Substitutions in an antibody Fv against an ESAT-6-like protein

Target, an ESAT-6-like protein from an unclassified Sarcina, or possibly one domain of it: MKTAGQISMNYREAIQQARDLDTLADKVRSTANDKVEQSMQVLSSGWKGNNASEFLRKYGQLKQQILDSAKELNAIADDIRRTAKIVYDAEMAALRIAQTRKA

Starting Fv, heavy and light variable domains: VH: QVQLVQSGAEVKKPGASVKVSCKASGYNFTKSEIVWVRQAPGQGLEWMGDLEIEVDIKFYSENFKGRVTMTRDTSTSTVYMELSSLRSEDTAVYYCARPREHTGVLLHWGQGTLVTVSS VL: DIQMTQSPSSLSASVGDRVTITCQASQDINKRLSWYQQKPGKAPKLLIYYTDLLLDGVPSRFSGSGSGQDYTLTISSLQPEDFATYYCLQYNKLPWTFGQGTKLEIK

Here is the predicted structure of the unmutated complex.
Amino acid sequence: MKTAGQISMNYREAIQQARDLDTLADKVRSTANDKVEQSMQVLSSGWKGNNASEFLRKYGQLKQQILDSAKELNAIADDIRRTAKIVYDAEMAALRIAQTRKA
Amino acid sequence: QVQLVQSGAEVKKPGASVKVSCKASGYNFTKSEIVWVRQAPGQGLEWMGDLEIEVDIKFYSENFKGRVTMTRDTSTSTVYMELSSLRSEDTAVYYCARPREHTGVLLHWGQGTLVTVSS
Amino acid sequence: DIQMTQSPSSLSASVGDRVTITCQASQDINKRLSWYQQKPGKAPKLLIYYTDLLLDGVPSRFSGSGSGQDYTLTISSLQPEDFATYYCLQYNKLPWTFGQGTKLEIK
């Protein structure tokens, strides 16, 4: 049977996992906003014509797909936080029941 | 906008206790954490502990040997840090901070509360 | 406990200089390191988290790098407002531990 301390540490570990995903999302956004944007600016200054315009349009779509992936990581982190709260409440309730069950 | 407003400076005798408040505004108080950090005069920063507000879970630094107690009042959006059995080396500025991602990523800070312990 | 050794403890530099401050952890901290700037009489201010993620509003002359046990804060062109004490913080494993600080003085 888990102790209250073990239940609390499990909650904290789940919350830290959610925060790791939020940190990864920040890293993904930083890549899109800094490195992909810089590459687009270099290409637009040195390459011209219809083929260049097509590549820049597709490159912008790639940037948006990367940003959408970051948003999905944030959503998964939110689901983990919600689930951690549900599990915490359930395990603490079970612990209270076990502790009051005597005589 | 996020604000953390701490109670005012205190002067205490050795052996007494001090309770510092930190009133939060500008965000969802119950869905967040508060971290306490102190700084002795001319010294560096020291983590004291943190409080997970919604579930009332506390993590304390062992360096204080059970002398720290953290509580919250959700009706006033206020957290408290109480340090008991004060010693002269507890003279410091005490900060509350709200983390962003991990509890070690301290984005928002209170203004600090000077606690002076003298005979 | 993870010990953080910050160096140098103080340094003097001129406006425009490139300044480097290092933190060494006693074990791998998996890039879970944040950097803070503190001016006299003020609370610390977060600059960088997760080794190299710059907080919005922090000037781009600040950058972070590192991995494993060795981490670096760089100011590429020192400005007069950068006079302060700088701290690193590891948040990989409880207890969270700060470096001792680096006092940056502008000549």
């Amino acid at each position: 049977m888990k102790t209250a301390g073990q239940i609390s540490m499990n909650y904290r570990e789940a919350i830290q996992q959610a925060r790791d995903l939020d940190t990864l999302a920040d890293k993904v956004r930083s890549t899109a906003n800094d490195k992909v944007e810089q590459s687009m600016q270099v290409l637009s200054s040195g390459w011209k014509g219809n083929n260049a315009s097509e590549f820049l349009r597709k490159y912008g779509q790639l940037k948006q797909q990367i940003l959408d992936s970051a948003k999905e990581l944030n959503a998964i982190a939110d689901d983990i936080r919600r689930t951690a709260k549900i599990v915490y409440d359930a395990e603490m309730a079970a612990l209270r029941i076990a502790q009051t069950r005597k005589a | 906008q996020v604000q953390l407003v701490q109670s005012g400076a205190e002067v205490k005798k050795p052996g007494a206790s001090v309770k510092v408040s930190c009133k939060a505004s500008g965000y969802n108080f119950t869905k967040s954490e508060i971290v306490w950090v102190r700084q002795a005069p001319g010294q560096g920063l020291e983590w004291m502990g943190d409080l997970e507000i919604e579930v009332d879970i506390k993590f304390y630094s062992e360096n204080f040997k059970g002398r720290v107690t953290m509580t919250r009042d959700t009706s006033t959006s206020t957290v408290y840090m109480e340090l008991s059995s004060l010693r002269s080396e507890d003279t410091a500025v005490y900060y509350c901070a709200r983390p962003r991602e991990h509890t070690g990523v301290l984005l928002h800070w209170g203004q600090g509360t000077l606690v002076t312990v003298s005979s | 406990d993870i010990q953080m050794t910050q160096s140098p403890s103080s340094l003097s530099a001129s406006v425009g200089d490139r300044v480097t401050i290092t933190c060494q952890a006693s074990q791998d901290i998996n890039k879970r390191l944040s950097w803070y700037q503190q001016k006299p009489g003020k609370a610390p201010k977060l600059l960088i988290y997760y080794t190299d993620l710059l907080l919005d509003g922090v000037p781009s002359r600040f950058s972070g790098s590192g991995s494993g046990q060795d981490y670096t804060l760089t100011i590429s062109s020192l400005q007069p407002e950068d006079f302060a004490t700088y701290y690193c913080l590891q948040y990989n494993k409880l207890p969270w531990t700060f470096g001792q600080g680096t006092k940056l003085e502008i000549k």

The site lay on the target's helices. It included basic R12, R19, K27, R81 and K85, acidic D20, D22, D26 and D78, and aromatic Y11 and Y88. Residues are numbered sequentially along each chain, and antibody residues are marked heavy or light. All structures were predicted, and the verdicts on binding come from computed ratings of their interfaces, not from measurement. The starting Fv served as the first lead.

Variant 1. Heavy F59Y, heavy H102P and light Y49M were combined. Heavy F59 had rested against target M9 and R12, while heavy H102 and light Y49 hydrogen-bonded to target Q16 and D26, respectively. The set was predicted to impair binding severely. No reliable pose emerged, but neither proline nor methionine could be expected to reproduce those hydrogen bonds.

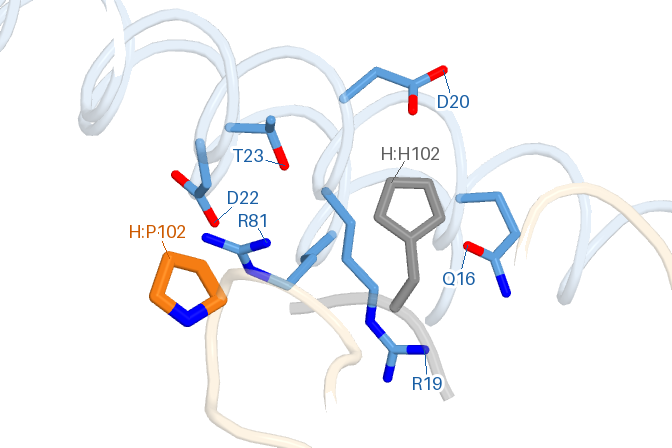
Heavy H102P, overlaid on the earlier pose near target Q16, R19 and T23, with the old side chain gray, the new one orange and target residues blue. Dashes in these pictures mark polar contacts in a single prediction; some don't hold up in repeat predictions, and the text doesn't count them.

Variant 2. Heavy D50F and F59W altered two neighbors of target R12, which formed a salt bridge with the aspartate and lay against the phenylalanine. This variant came out far behind in the prediction. Its placement was uncertain; losing a counter-charge while adding bulk may have left the arginine poorly accommodated.

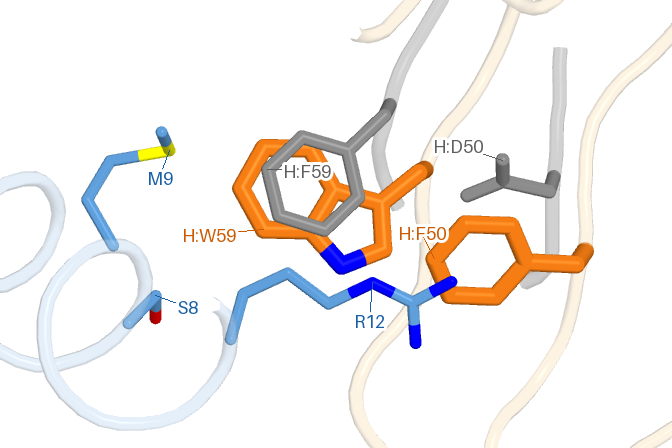
Heavy D50F and F59W beside target S8, M9 and R12.

Variant 3. Heavy R100K and E101Q accompanied light Y49K. Heavy R100 had grazed target D26, and light Y49 hydrogen-bonded to it. Heavy E101 sat near that same acid and made a backbone hydrogen bond with target R19. The variant was inferior by the score and lacked a dependable pose. Any relief of acid-to-acid repulsion apparently failed to offset the other changes.

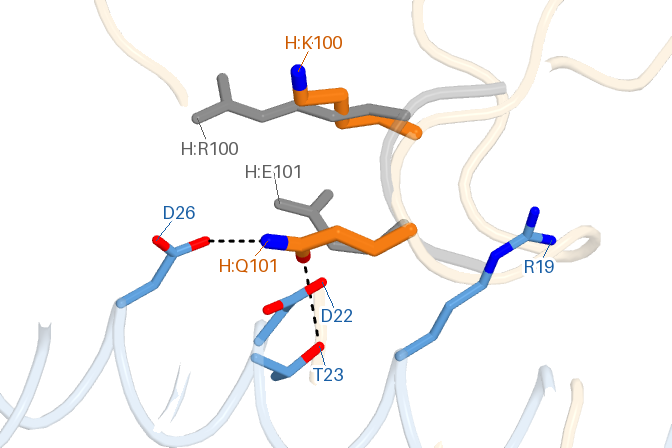
Heavy R100K and E101Q near target R19 and D26.

Variant 4. Heavy R100G and E101K, both in CDR-H3, removed the arginine that brushed target D26 and reversed the negative charge near it. The pair was predicted to improve binding and became the current lead. Heavy K101 formed a salt bridge with target D78 and lay along target R81 despite their like charges. Heavy G100 made no lasting contact, but heavy H102 gained a backbone hydrogen bond with target T23, and heavy E52 met target Y11. Trading repulsion for an ion pair probably helped, perhaps with glycine letting the loop adjust.

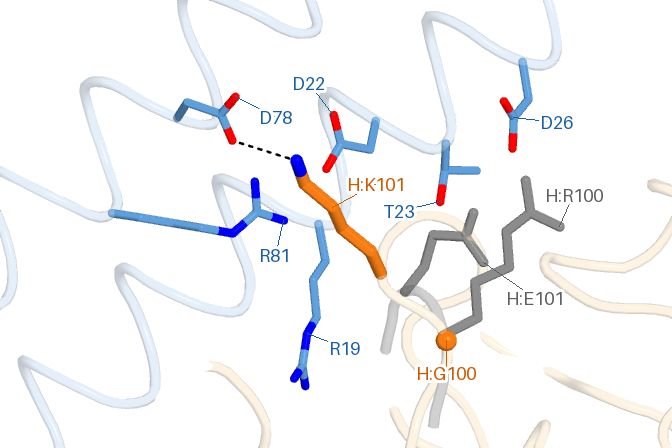
Heavy R100G and E101K with target D26, D78 and R81.

Variant 5. Heavy V55F and V105S were joined by light R32Y. Heavy V55 had touched target Y11 and Y88, heavy V105 had no regular partner, and light R32 formed a salt bridge with target D20. The combination was computed to be favorable, and all three substitutions were kept. Heavy F55 reached target K85 and D89 as well as both tyrosines, light Y32 lay against and hydrogen-bonded to target D20, and heavy S105 stayed uninvolved. Heavy E54 gained a salt bridge with target K85, while heavy E52 lost one with target R12. Broader aromatic packing was a plausible cause, though no substitution was tested alone.

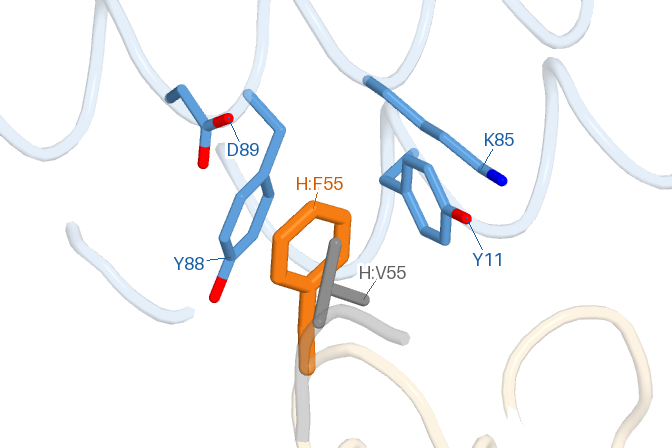
Heavy V55F among target Y11, K85, Y88 and D89.

Variant 6. Heavy K31S, K58P and P99E changed peripheral positions. Heavy K31 had skimmed target K85, heavy P99 had skimmed target R19, and heavy K58 had no consistent contact. The variant came out ahead in the prediction and became the current lead. Of the new residues, only heavy P58 reached the target, lightly, at R12. Heavy E52 gained a hydrogen bond to target Y11, and heavy I57 a backbone hydrogen bond with target R12. The benefit may have been indirect, from a better-set CDR-H2 or less positive charge facing a basic surface.

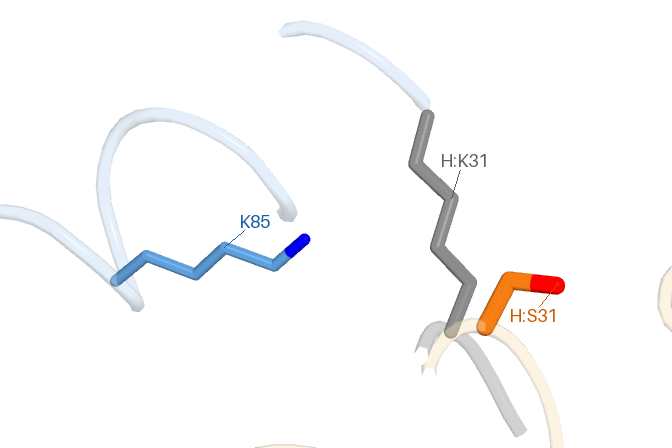
Heavy K31S near target K85.

Variant 7. Heavy H102Y was combined with light Y49L and Y91H. Heavy H102 had contacted target D22, T23 and D26, sharing the last as a hydrogen-bond partner with light Y49. Light Y91 lay against target R19. Binding was predicted to diminish sharply. The pose shifted: heavy Y102 touched only target T23, light L49 disengaged, and light H91 just reached target Q16. Losing the hydrogen bonds to target D26 likely contributed.

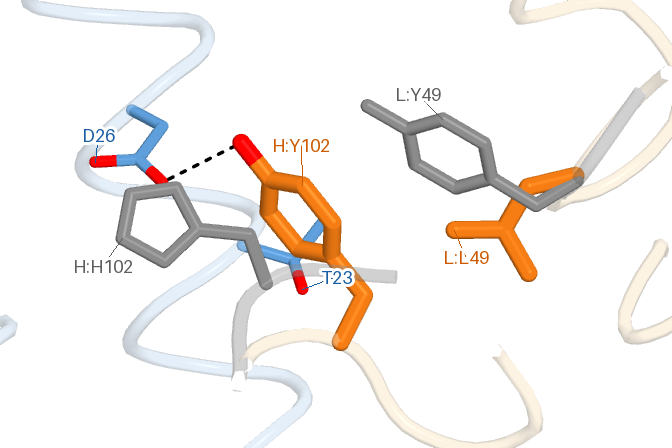
Heavy H102Y and light Y49L with target T23 and D26, the earlier binder overlaid on the new pose.

Variant 8. Heavy G104S and light D52S replaced a glycine that made a backbone hydrogen bond with target R19 and an aspartate paired with target K27. The result was computed to be unfavorable. Heavy S104 touched target R19 without that bond, and light S52 only grazed target K27. Either lost polar interaction could have accounted for the decline.

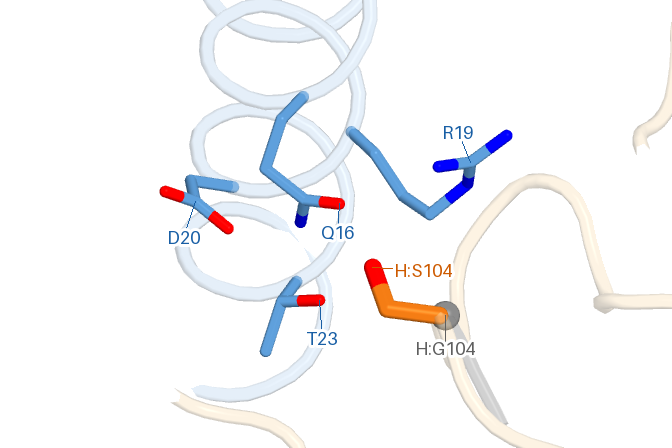
Heavy G104S with target Q16, R19, D20 and T23.

Variant 9. Heavy I57Y was paired with light Y91E. The isoleucine had nestled against target S8, R12 and Y88, with a backbone hydrogen bond to R12, and the tyrosine had lain against target R19. The variant was markedly inferior by the score and could not be placed reliably. A ring may have crowded the isoleucine's niche, and a potential ion pair with target R19 apparently did not rescue the design.

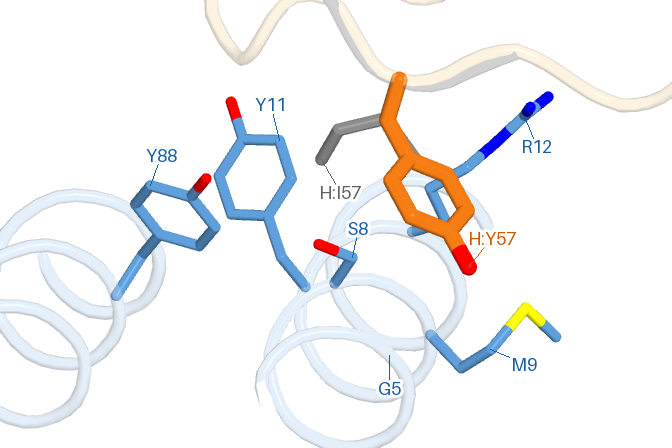
Heavy I57Y, overlaid on the earlier pose, near target S8, R12 and Y88.

Variant 10. Heavy E33Y, E54R and F55R were made together. Heavy E33 had lightly touched target R12 and I15, heavy E54 paired with target K85, and heavy F55 covered the patch around target Y11 and Y88. These substitutions were predicted to impair binding greatly. Without a trustworthy pose, repulsion between the new arginines and target K85 was only a plausible explanation.

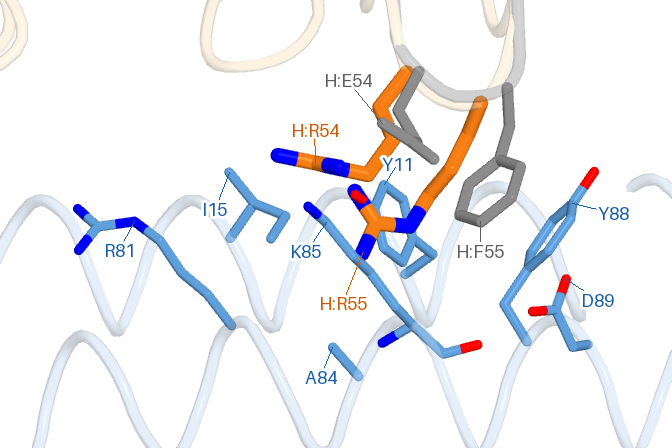
Heavy E54R and F55R, overlaid on the earlier pose, near target Y11, K85 and Y88.

Variant 11. Heavy T103Y accompanied light Y32K and L53R. Heavy T103 had brushed target R19 and T23, light Y32 hydrogen-bonded to target D20, and light L53 rested on target D26 and K27. The variant fell far behind in the prediction. In a shifted pose, heavy Y103 hydrogen-bonded to target Q16 and light K32 paired with target D20, but light R53 faced the like charge of target K27, and heavy E54 lost target K85. The new bonds seemingly could not repay the disruption.

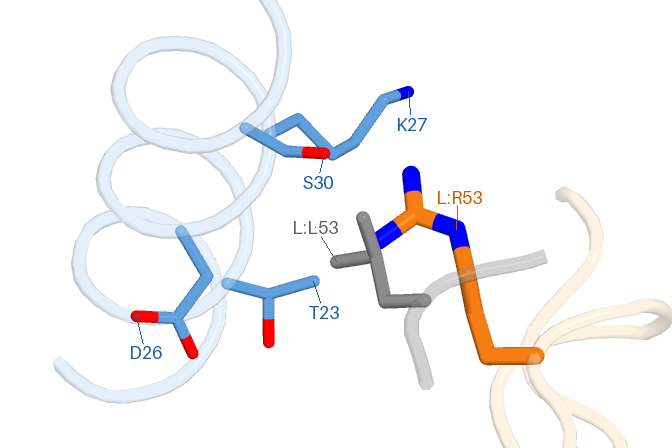
Light L53R with target T23, D26, K27 and S30.

Variant 12. Heavy D50Y, I57W and T103F introduced three aromatic side chains. Heavy D50 and I57 had both engaged target R12, while heavy T103 made glancing contact with target R19 and T23. The set was computed to be highly unfavorable and gave no credible pose. As in variant 2, crowding target R12 while removing its salt bridge was a likely liability.

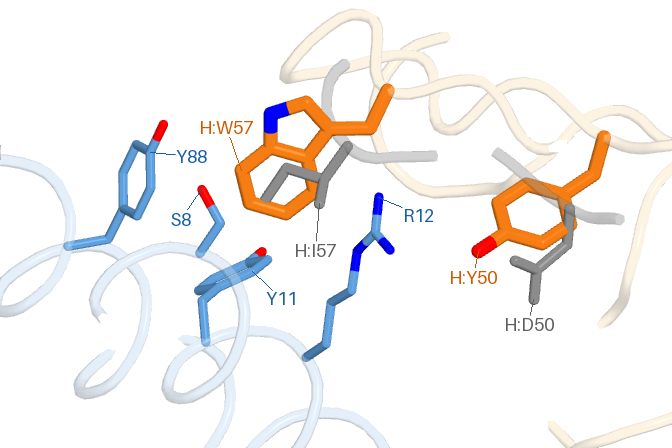
Heavy D50Y and I57W with target S8, Y11, R12 and Y88.

Variant 13. Heavy H102K and T103P replaced the histidine spanning target D22, T23 and D26 and its lightly engaged neighbor. A steep drop in binding was predicted. Heavy K102 formed a salt bridge with target D26 but lost the other contacts, heavy P103 met target R19, and heavy I57 let go of target R12. An ion pair seemed a poor exchange for the histidine's fit, although proline may also have distorted the loop.

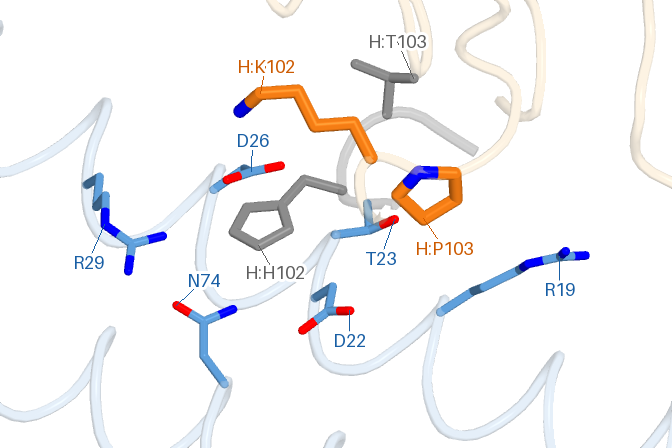
Heavy H102K and T103P near target R19, D22, T23 and D26.

Variant 14. Heavy F55I and G104Y were combined with light N92G. Heavy F55 had touched target Y11, K85, Y88 and D89, heavy G104 bonded through its backbone to target R19, and light N92 grazed target Q16. The variant was far inferior by the score. Heavy I55 no longer reached target D89, and light G92 lost contact. Heavy Y104 hydrogen-bonded to target D22 and R81 but, like serine earlier, lacked glycine's backbone bond. Heavy I57 also lost packing with target S8 and R12, suggesting a disturbed fit in CDR-H2.

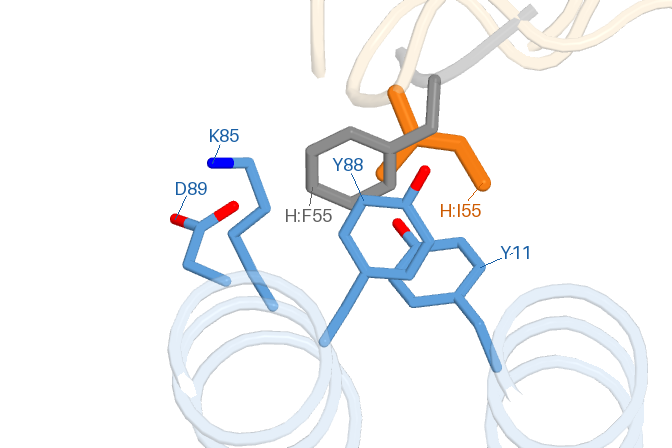
Heavy F55I among target Y11, K85, Y88 and D89.

Variant 15. Heavy E33Q neutralized an acid at the fringe of target R12 and I15, and light Y49N shortened a hydrogen-bond partner of target D26. The pair was predicted to diminish binding considerably. Heavy Q33 remained marginal, light N49 lost contact, and heavy E54 parted from target K85. Asparagine was probably too short to stand in for tyrosine, though the lost charge may also have mattered.

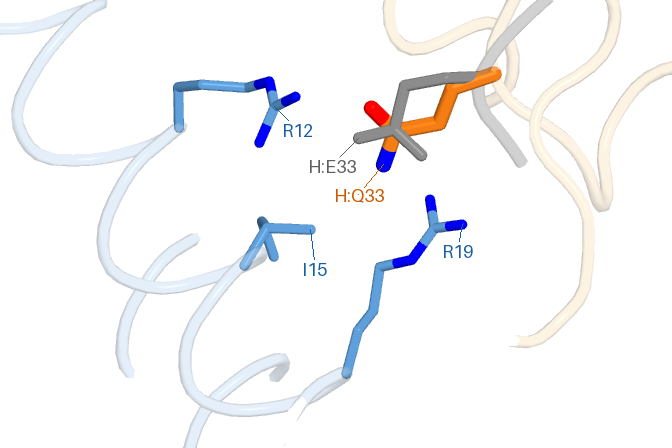
Heavy E33Q near target R12, I15 and R19.

Variant 16. Heavy E52V was paired with light Y50T. The glutamate had hydrogen-bonded to target Y11 and lain against target R12, while the tyrosine rested on target T23. The variant came out far behind in the prediction, with no well-defined pose. Both shorter side chains may have fallen out of reach of their partners.

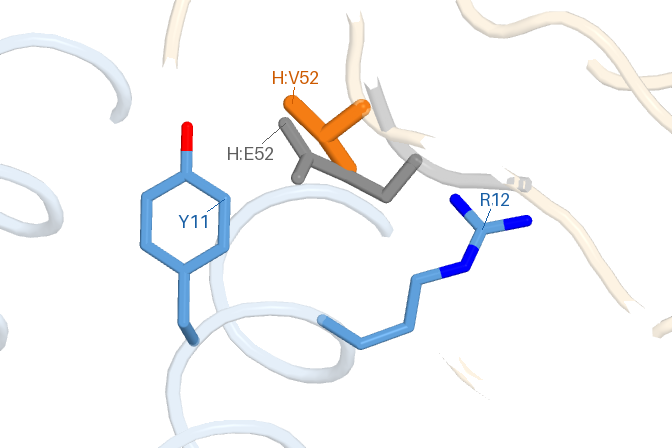
Heavy E52V beside target Y11 and R12.

The best design was variant 6, carrying heavy K31S, V55F, K58P, P99E, R100G, E101K and V105S with light R32Y. Its interface was modelled with confidence, and it was far superior to the starting Fv by the score.

Final Fv: VH: QVQLVQSGAEVKKPGASVKVSCKASGYNFTSSEIVWVRQAPGQGLEWMGDLEIEFDIPFYSENFKGRVTMTRDTSTSTVYMELSSLRSEDTAVYYCAREGKHTGSLLHWGQGTLVTVSS VL: DIQMTQSPSSLSASVGDRVTITCQASQDINKYLSWYQQKPGKAPKLLIYYTDLLLDGVPSRFSGSGSGQDYTLTISSLQPEDFATYYCLQYNKLPWTFGQGTKLEIK

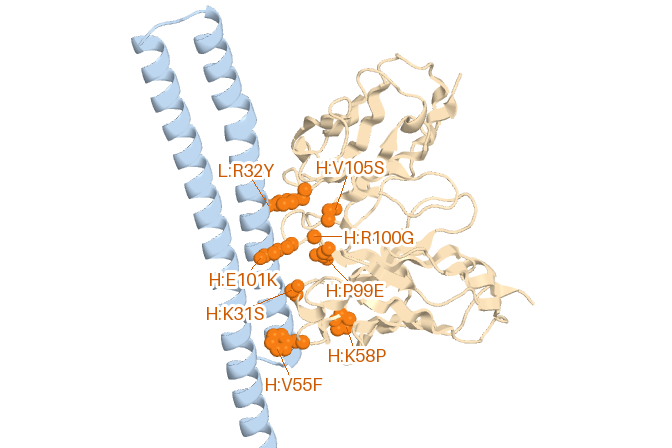
The final complex, with the target pale blue, the binder pale orange and side chains that differ from the start as orange spheres.

Because substitutions came in groups, each positional preference remained an inference. In CDR-H2, the predictions favored acids at heavy 50, 52 and 54, facing target R12, Y11 and K85, with isoleucine at heavy 57 and phenylalanine at heavy 55 against the Y11 and Y88 patch. In CDR-H3, they favored lysine at heavy 101 for target D78, histidine at heavy 102 for target D22, T23 and D26, and glycine at heavy 104 beside target R19. On the light chain, they favored tyrosines at 32, 49, 50 and 91, meeting target D20, D26, T23 and R19, with aspartate at 52 and leucine at 53 beside target K27.

The predictions argued against added bulk around target R12, new positive charges facing target K27 or K85, rings at heavy 103 or 104, and replacing heavy H102 or light Y49. Overall, they favored matched charges and close packing that left the existing hydrogen bonds in place.